# Side-chain replacements in a minibinder against ribosomal protein uS15

The target was small ribosomal subunit protein uS15 from Methylacidiphilum infernorum.

Target sequence: MEVETDKKKLIESFRLHEKDTGSAVVQVALLTQKIKRLTAHLQNNRKDHSSRRGLLRMVNRRRKLLEYLNRTEPEKYREMLSRLSLRK

Starting binder sequence: MDEEEDAELLAVAIEELRLLIILAQVVLERFESGDGPDGMSDEELLELLRDSARMARDVVREYRRNQ

Predicted complex (target, then binder):
């Protein structure tokens, strides 16, 4: 049973990996657009703590997705870096 | 042909540097006055800063490789 439990966890990890590859790229692109807008807003509104909190949350989520991509698909990670500003 | 890619990499690097500045200000405020996001620990903030700097470095390295 314990061996099957570990195998199950490994299979679920692969499913998240496969499912998240396309979704991760889309989420990074969407987050980058939101981060860009909020970063520009905060340059002139440094004391907007609510927006700052939202920015940090989005940056942390994008970081986790990018680390996942870099670990699993390094070539796609590099391609994504060059595309992060596309259409923004 | 690589000129369009170089311009995009430079733009991304600039945007990541602007983000890094904001993150550094957040970290500075936390350590100077205790202000900052309530739901985020000091270690989490420092991890964001470290990883943002790493991403900016990676983008700049890609830009220089195309030079």
């Amino acid at each position: 049973m314990e061996v099957e439990t570990d195998k199950k966890k490994l299979i679920e990890s692969f499913r998240l990996h496969e499912k998240d590859t396309g979704s991760a790229v889309v989420q990074v692109a969407l987050l980058t657009q939101k981060i860009k807008r909020l970063t520009a807003h905060l340059q002139n509104n440094r004391k907007d703590h609510s927006s700052r909190r939202g920015l940090l949350r989005m940056v942390n989520r994008r970081r986790k997705l990018l680390e996942y991509l870099n670990r699993t698909e390094p070539e796609k990670y590099r391609e994504m870096l060059s595309r992060l500003s596309l259409r923004k | 042909m690589d000129e369009e890619e170089d311009a995009e990499l430079l733009a991304v690097a600039i945007e990541e540097l602007r983000l890094l500045i904001i993150l550094a200000q957040v970290v500075l405020e936390r350590f100077e006055s205790g202000d900052g996001p309530d739901g985020m620990s000091d270690e989490e903030l420092l991890e964001l800063l470290r990883d943002s700097a790493r991403m900016a470095r990676d983008v700049v390295r890609e830009y220089r490789r195309n030079q």

However plausible they seem, the structures and binding effects described here were all computed, not measured.

## Trial 1: D51H

Histidine replaced D51 in the binder's second helix. The starting design had no reliable placement on the target, so the aspartate had no assignable contacts. Under D51H, predicted affinity went up, and this variant became the incumbent. H51 lay against target R63 and L66, suggesting that a ring suited the arginine's long side chain and the nearby leucine better than a small carboxylate did.

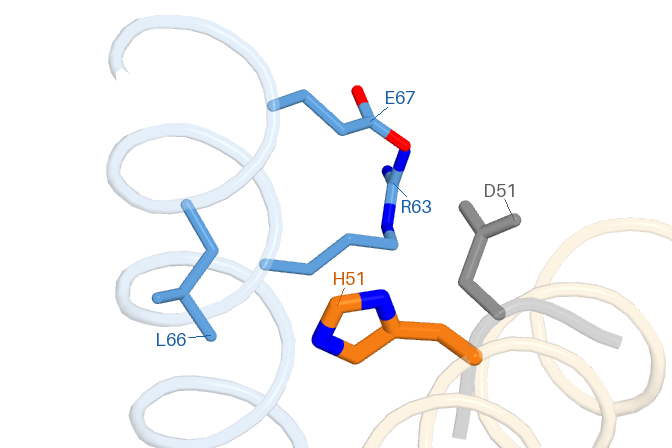
D51H, with the old side chain in gray, the new one in orange, and target R63, L66 and E67 in blue. These views use one predicted model apiece and draw its polar contacts as dashes; the text follows the consensus of the predictions, so the two can differ.

## Trial 2: D6R and E8D

Two replacements came together in the binder's first helix, where D6 had no lasting target contact and E8 rested against target S85. The pair strengthened modelled binding and was carried forward. R6 found no steady partner, while D8 hydrogen-bonded to S85 and formed a salt bridge with target R87. Binder V12 and M55 also gained contacts with target L84 and R62, respectively. The shorter acid may have been better positioned, but neither replacement was tested alone.

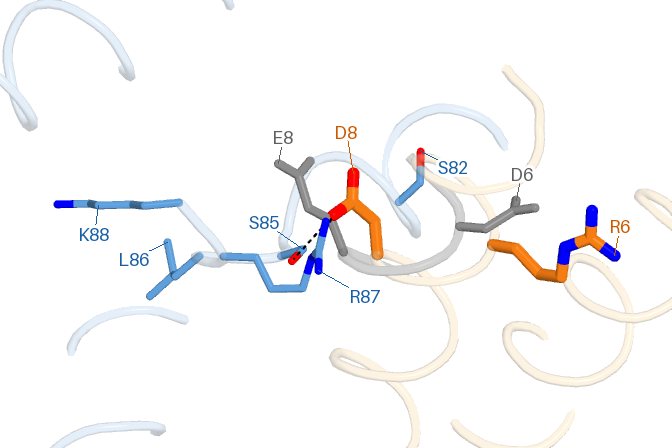
E8D and D6R, shown with target S82, S85 and R87.

## Trial 3: L48W

Binder L48, in the second helix, sat against target V59, N60 and R63 and was changed to tryptophan. The computed outcome was a large loss of binding, so the incumbent stayed. The variant could no longer be placed reliably on the target, probably because the indole was too bulky to fit against this helix.

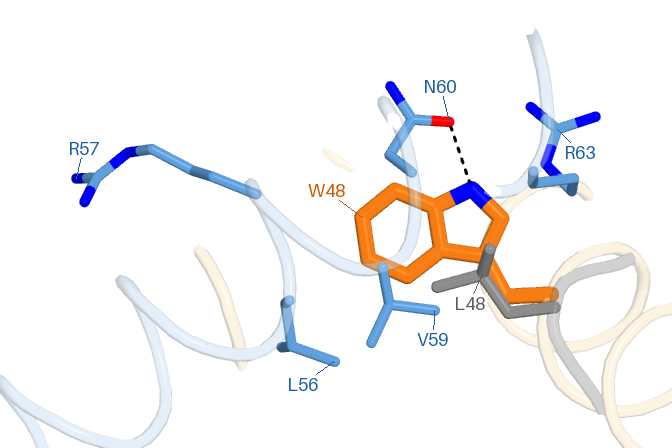
L48W beside target L56, V59, N60 and R63.

## Trial 4: L48Q

The same leucine, touching target V59, N60 and R63, next became glutamine. In the prediction, L48Q looked like a worse binder than the incumbent and was dropped. Q48 contacted target L56, V59 and N60 and hydrogen-bonded to the L56 backbone. That bond apparently did not repay the cost of putting a polar amide on a partly hydrophobic surface.

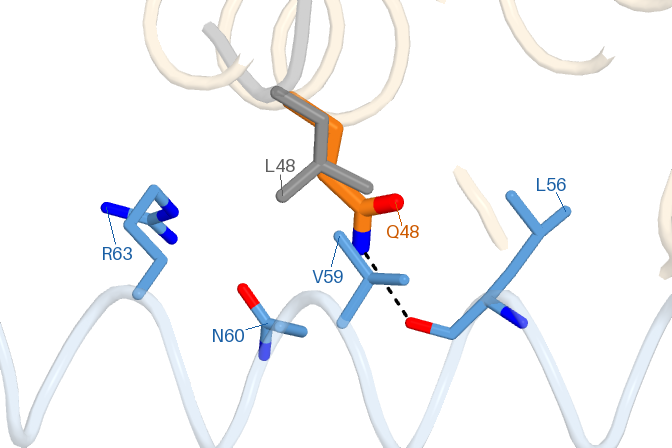
L48Q with target L56, V59, N60 and R63.

## Trial 5: E62Q

Glutamine replaced binder E62, a second-helix residue salt-bridged to target R78. Under E62Q, expected affinity held about steady, and E62 was retained. Q62 leaned on R78 and hydrogen-bonded to its backbone, which may have offset the lost charge pair.

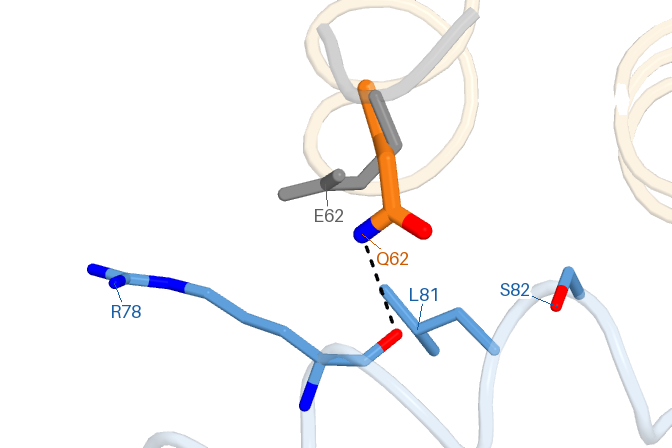
E62Q near target R78, L81 and S82.

## Trial 6: L23I

Binder L23, in the first helix, only grazed target L56 and was swapped for isoleucine. L23I greatly strengthened predicted binding and gave a new incumbent. I23 itself merely brushed target L56 and V59, but binder I22 now met target R52, and binder V26 met target L56. Meanwhile, binder V12 lost target L84, and binder M55 lost target R62 and L66. The benefit was plausibly indirect, with the beta-branched side chain adjusting how its neighbours sat on the target.

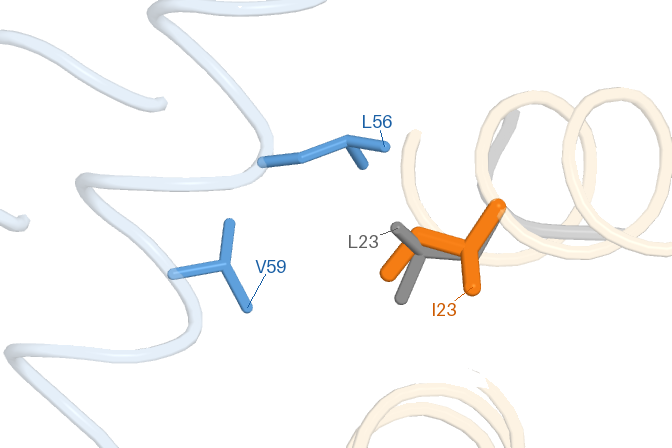
L23I with target L56 and V59.

## Trial 7: L19V and L48V

Two binder leucines were shortened to valine: first-helix L19, which touched target I35, L55 and V59, and L48, now against target L56, V59 and N60. The modelled result was a loss of binding, and both leucines stayed. V48 kept the same partners, whereas V19 traded its hydrophobic cluster for target T39. Binder I23 settled against target L56 and V59, and binder E44 hydrogen-bonded to target N60. Lost reach at position 19 seemed a likely cause, though the pairing left that unproven.

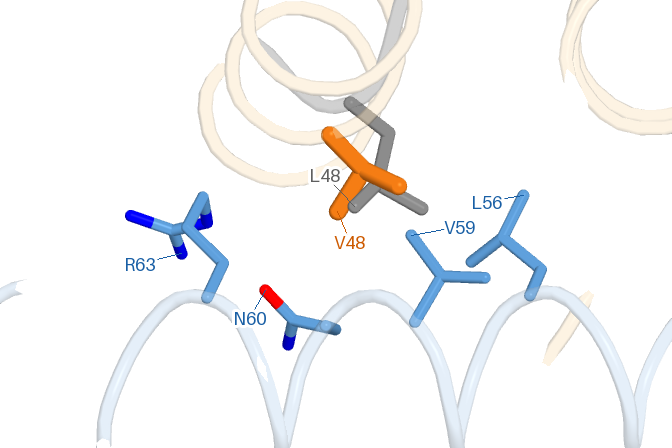
L48V alongside target L56, V59, N60 and R63.

## Trial 8: D2S

Serine replaced D2, in the binder's N-terminal loop, which had no persistent target contact. The D2S variant was predicted to bind about as well as the incumbent and was not adopted. S2 found no partner either, consistent with a position outside the interface.

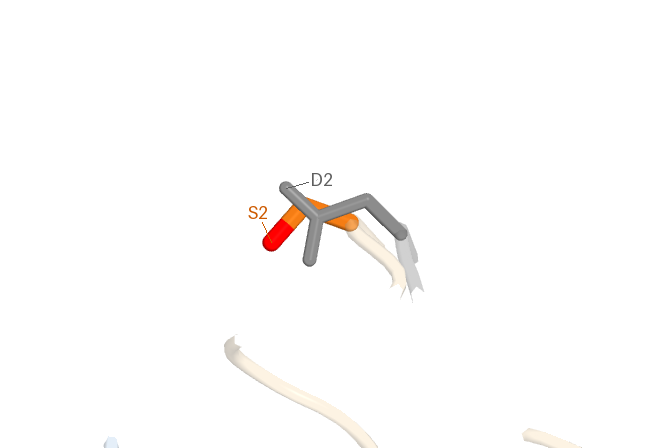
D2S, with no target residue close enough to draw.

## Trial 9: L28V

Binder L28, in the first helix and without a stable target contact, became valine. Under L28V, computed affinity fell sharply, so leucine stayed. V28 also lacked a target partner, leaving the result unexplained by contacts. Valine is smaller and less favorable in helices, so it may have disturbed the binder's own fold.

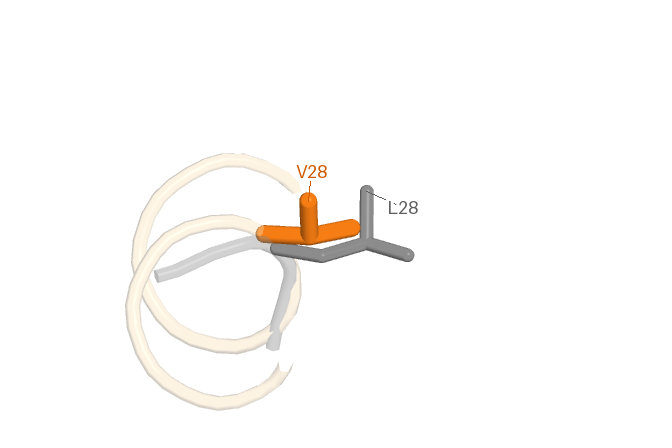
L28V, with no target residue within drawing range.

## Trial 10: L45I

Isoleucine replaced binder L45, a second-helix residue in light contact with target L56. L45I severely weakened predicted binding and was discarded. I45 had no lasting target contact, but losing so faint a touch hardly explained the drop. Branching near the backbone may have upset the binder's internal packing here.

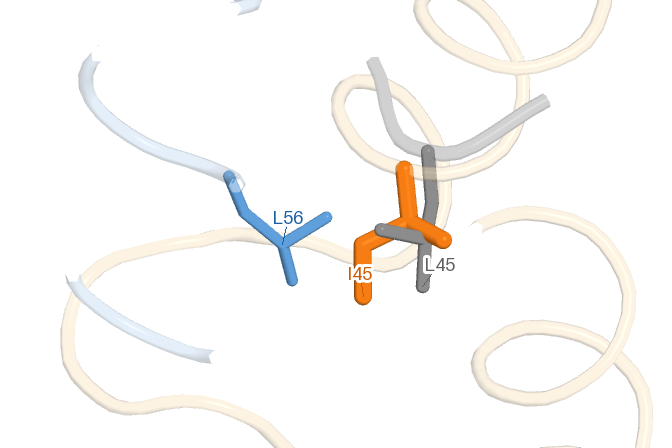
L45I near target L56.

## Trial 11: E15D and M55I

First-helix E15 of the binder, which lay against target K36 and salt-bridged to it, became aspartate. Second-helix M55, which skimmed target L81, became isoleucine. The expected outcome was weaker engagement, and neither was kept. D15 still touched K36 but lost the salt bridge, while I55 just reached target R62. The acid may have been too short for the charge pair, although M55I could also have contributed.

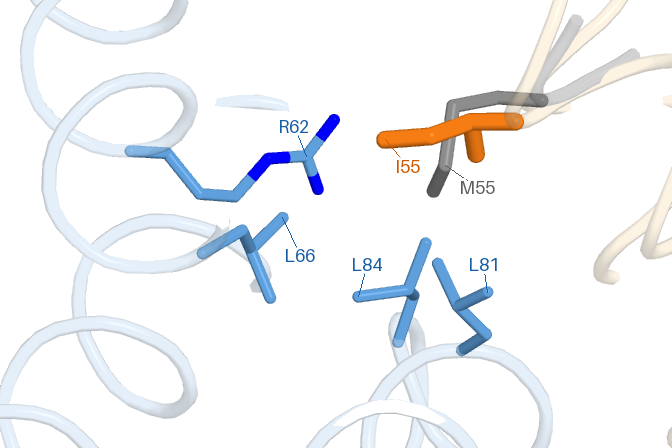
M55I with target R62, L66, L81 and L84.

## Trial 12: I22A

Binder I22, in the first helix, nestled among target T39, L42, R52 and L55 and was changed to alanine. As modelled, I22A looked like a much worse binder than the incumbent, which stayed. A22 made only glancing contact with T39 and L55, presumably leaving the site largely unfilled.

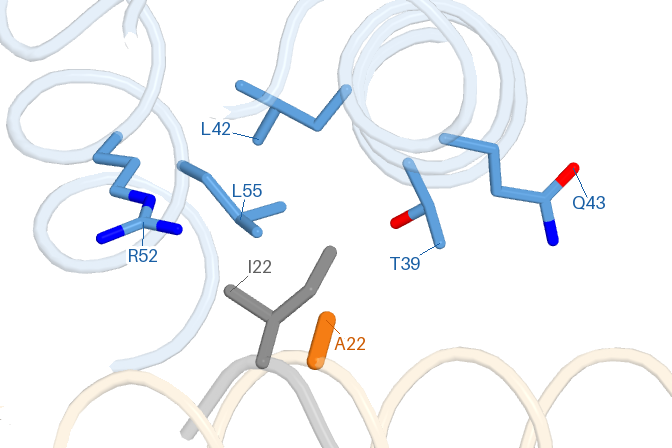
I22A among target T39, L42, R52 and L55.

## Trial 13: I22F

Phenylalanine next took that isoleucine's place among target T39, L42, R52 and L55. Under I22F, predicted affinity dropped steeply, and I22 was retained. F22 kept these partners except T39, while binder R18 lost target Q43 and binder V26 lost target L56. New interactions from binder E29, H51 and D58 to target R46, L66 and Y77, respectively, did not compensate. Together with I22A, this suggested a site sensitive to both size and shape.

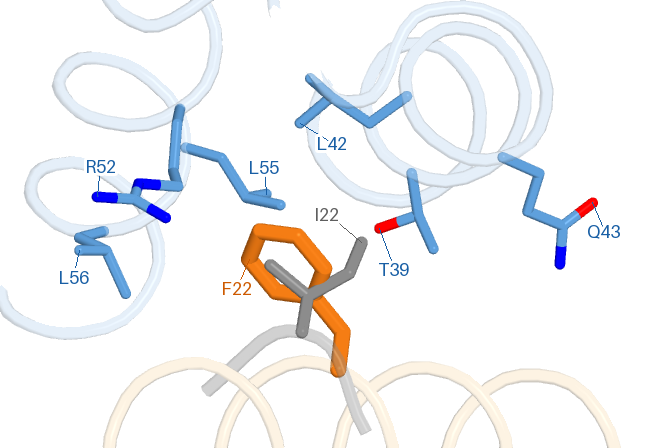
I22F with target T39, L42, Q43, R52, L55 and L56.

## Trial 14: R18D

Binder R18, resting on target Q43 from the first helix, became aspartate. R18D left computed binding essentially unchanged and was not carried forward. D18 still lay against Q43, implying that this contact did not need a positive charge.

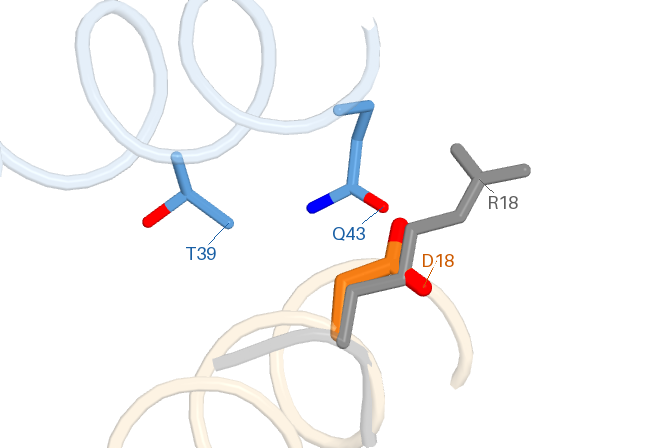
R18D beside target T39 and Q43.

## Trial 15: I22F and G36P

Phenylalanine again replaced binder I22, which touched target T39, L42, R52 and L55, while proline replaced binder G36, a loop residue with no steady target partner. The predicted outcome was a heavy loss of binding, and the incumbent stood. F22 again missed T39, P36 made no lasting contact, and the binder shifted on the target. Binder L9, V12 and L45 gained target S82, L84 and L56, respectively, while binder R18 and V26 lost target Q43 and L56. I22F alone had fared similarly, so proline offered no evident rescue, and its own effect remained unclear.

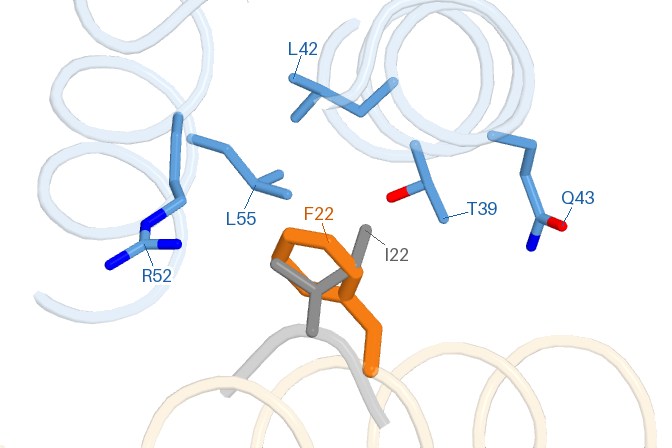
I22F shown with target T39, L42, Q43, R52 and L55.

## Trial 16: R18K

Lysine replaced binder R18, the neighbour of target Q43. The R18K variant was predicted to be a worse binder than the incumbent and was set aside. K18 only brushed target T39 and Q43, and binder M40 lost its contact with target N60. Since aspartate had been tolerated, looser packing seemed a better explanation than charge.

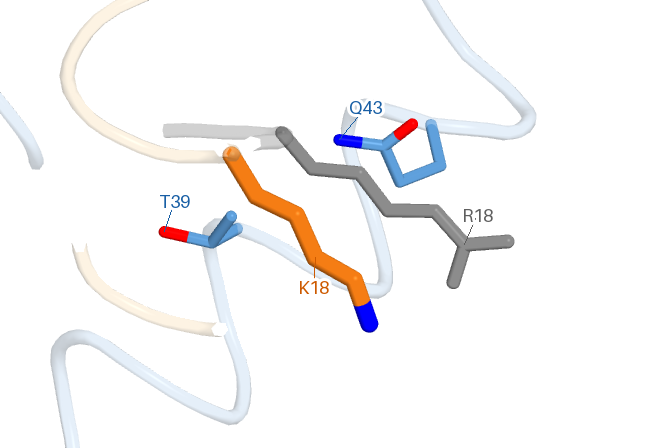
R18K beside target T39 and Q43.

## The best design

The best design carried D6R, E8D, L23I and D51H. It was predicted to bind far better than the start, with a confidently modelled interface.

Final binder sequence: MDEEERADLLAVAIEELRLLIIIAQVVLERFESGDGPDGMSDEELLELLRHSARMARDVVREYRRNQ

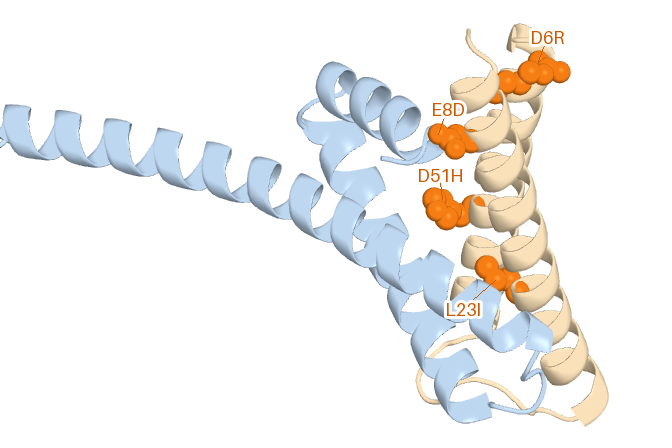
The whole final complex, with the target in pale blue, the binder in pale orange and side chains that differ from the start as orange spheres.

## What this target wants from a binder

The predictions favored medium-sized aliphatic side chains at the centre of the interface: binder L19 against target I35, L55 and V59; binder I22 among target T39, L42, R52 and L55; and binder L48 against target L56, V59 and N60. They also preferred isoleucine at binder position 23, and histidine at 51 beside target R63. Binder V26, P37 and M40, never varied, added cover over target L56.

Around that centre, binder acids E15, E29 and E44 paired with target K36, R52 and K64, respectively, although none was tested alone. Binder V12 lay against target S85, and the early contacts of D8 were not evident in the final interface.

The predictions argued against alanine or phenylalanine at binder position 22, tryptophan or glutamine at 48, and lysine at 18, as well as the pairs L19V with L48V and E15D with M55I. They also favored keeping binder L28 and L45, where even conservative replacements were costly despite little or no contact with the target.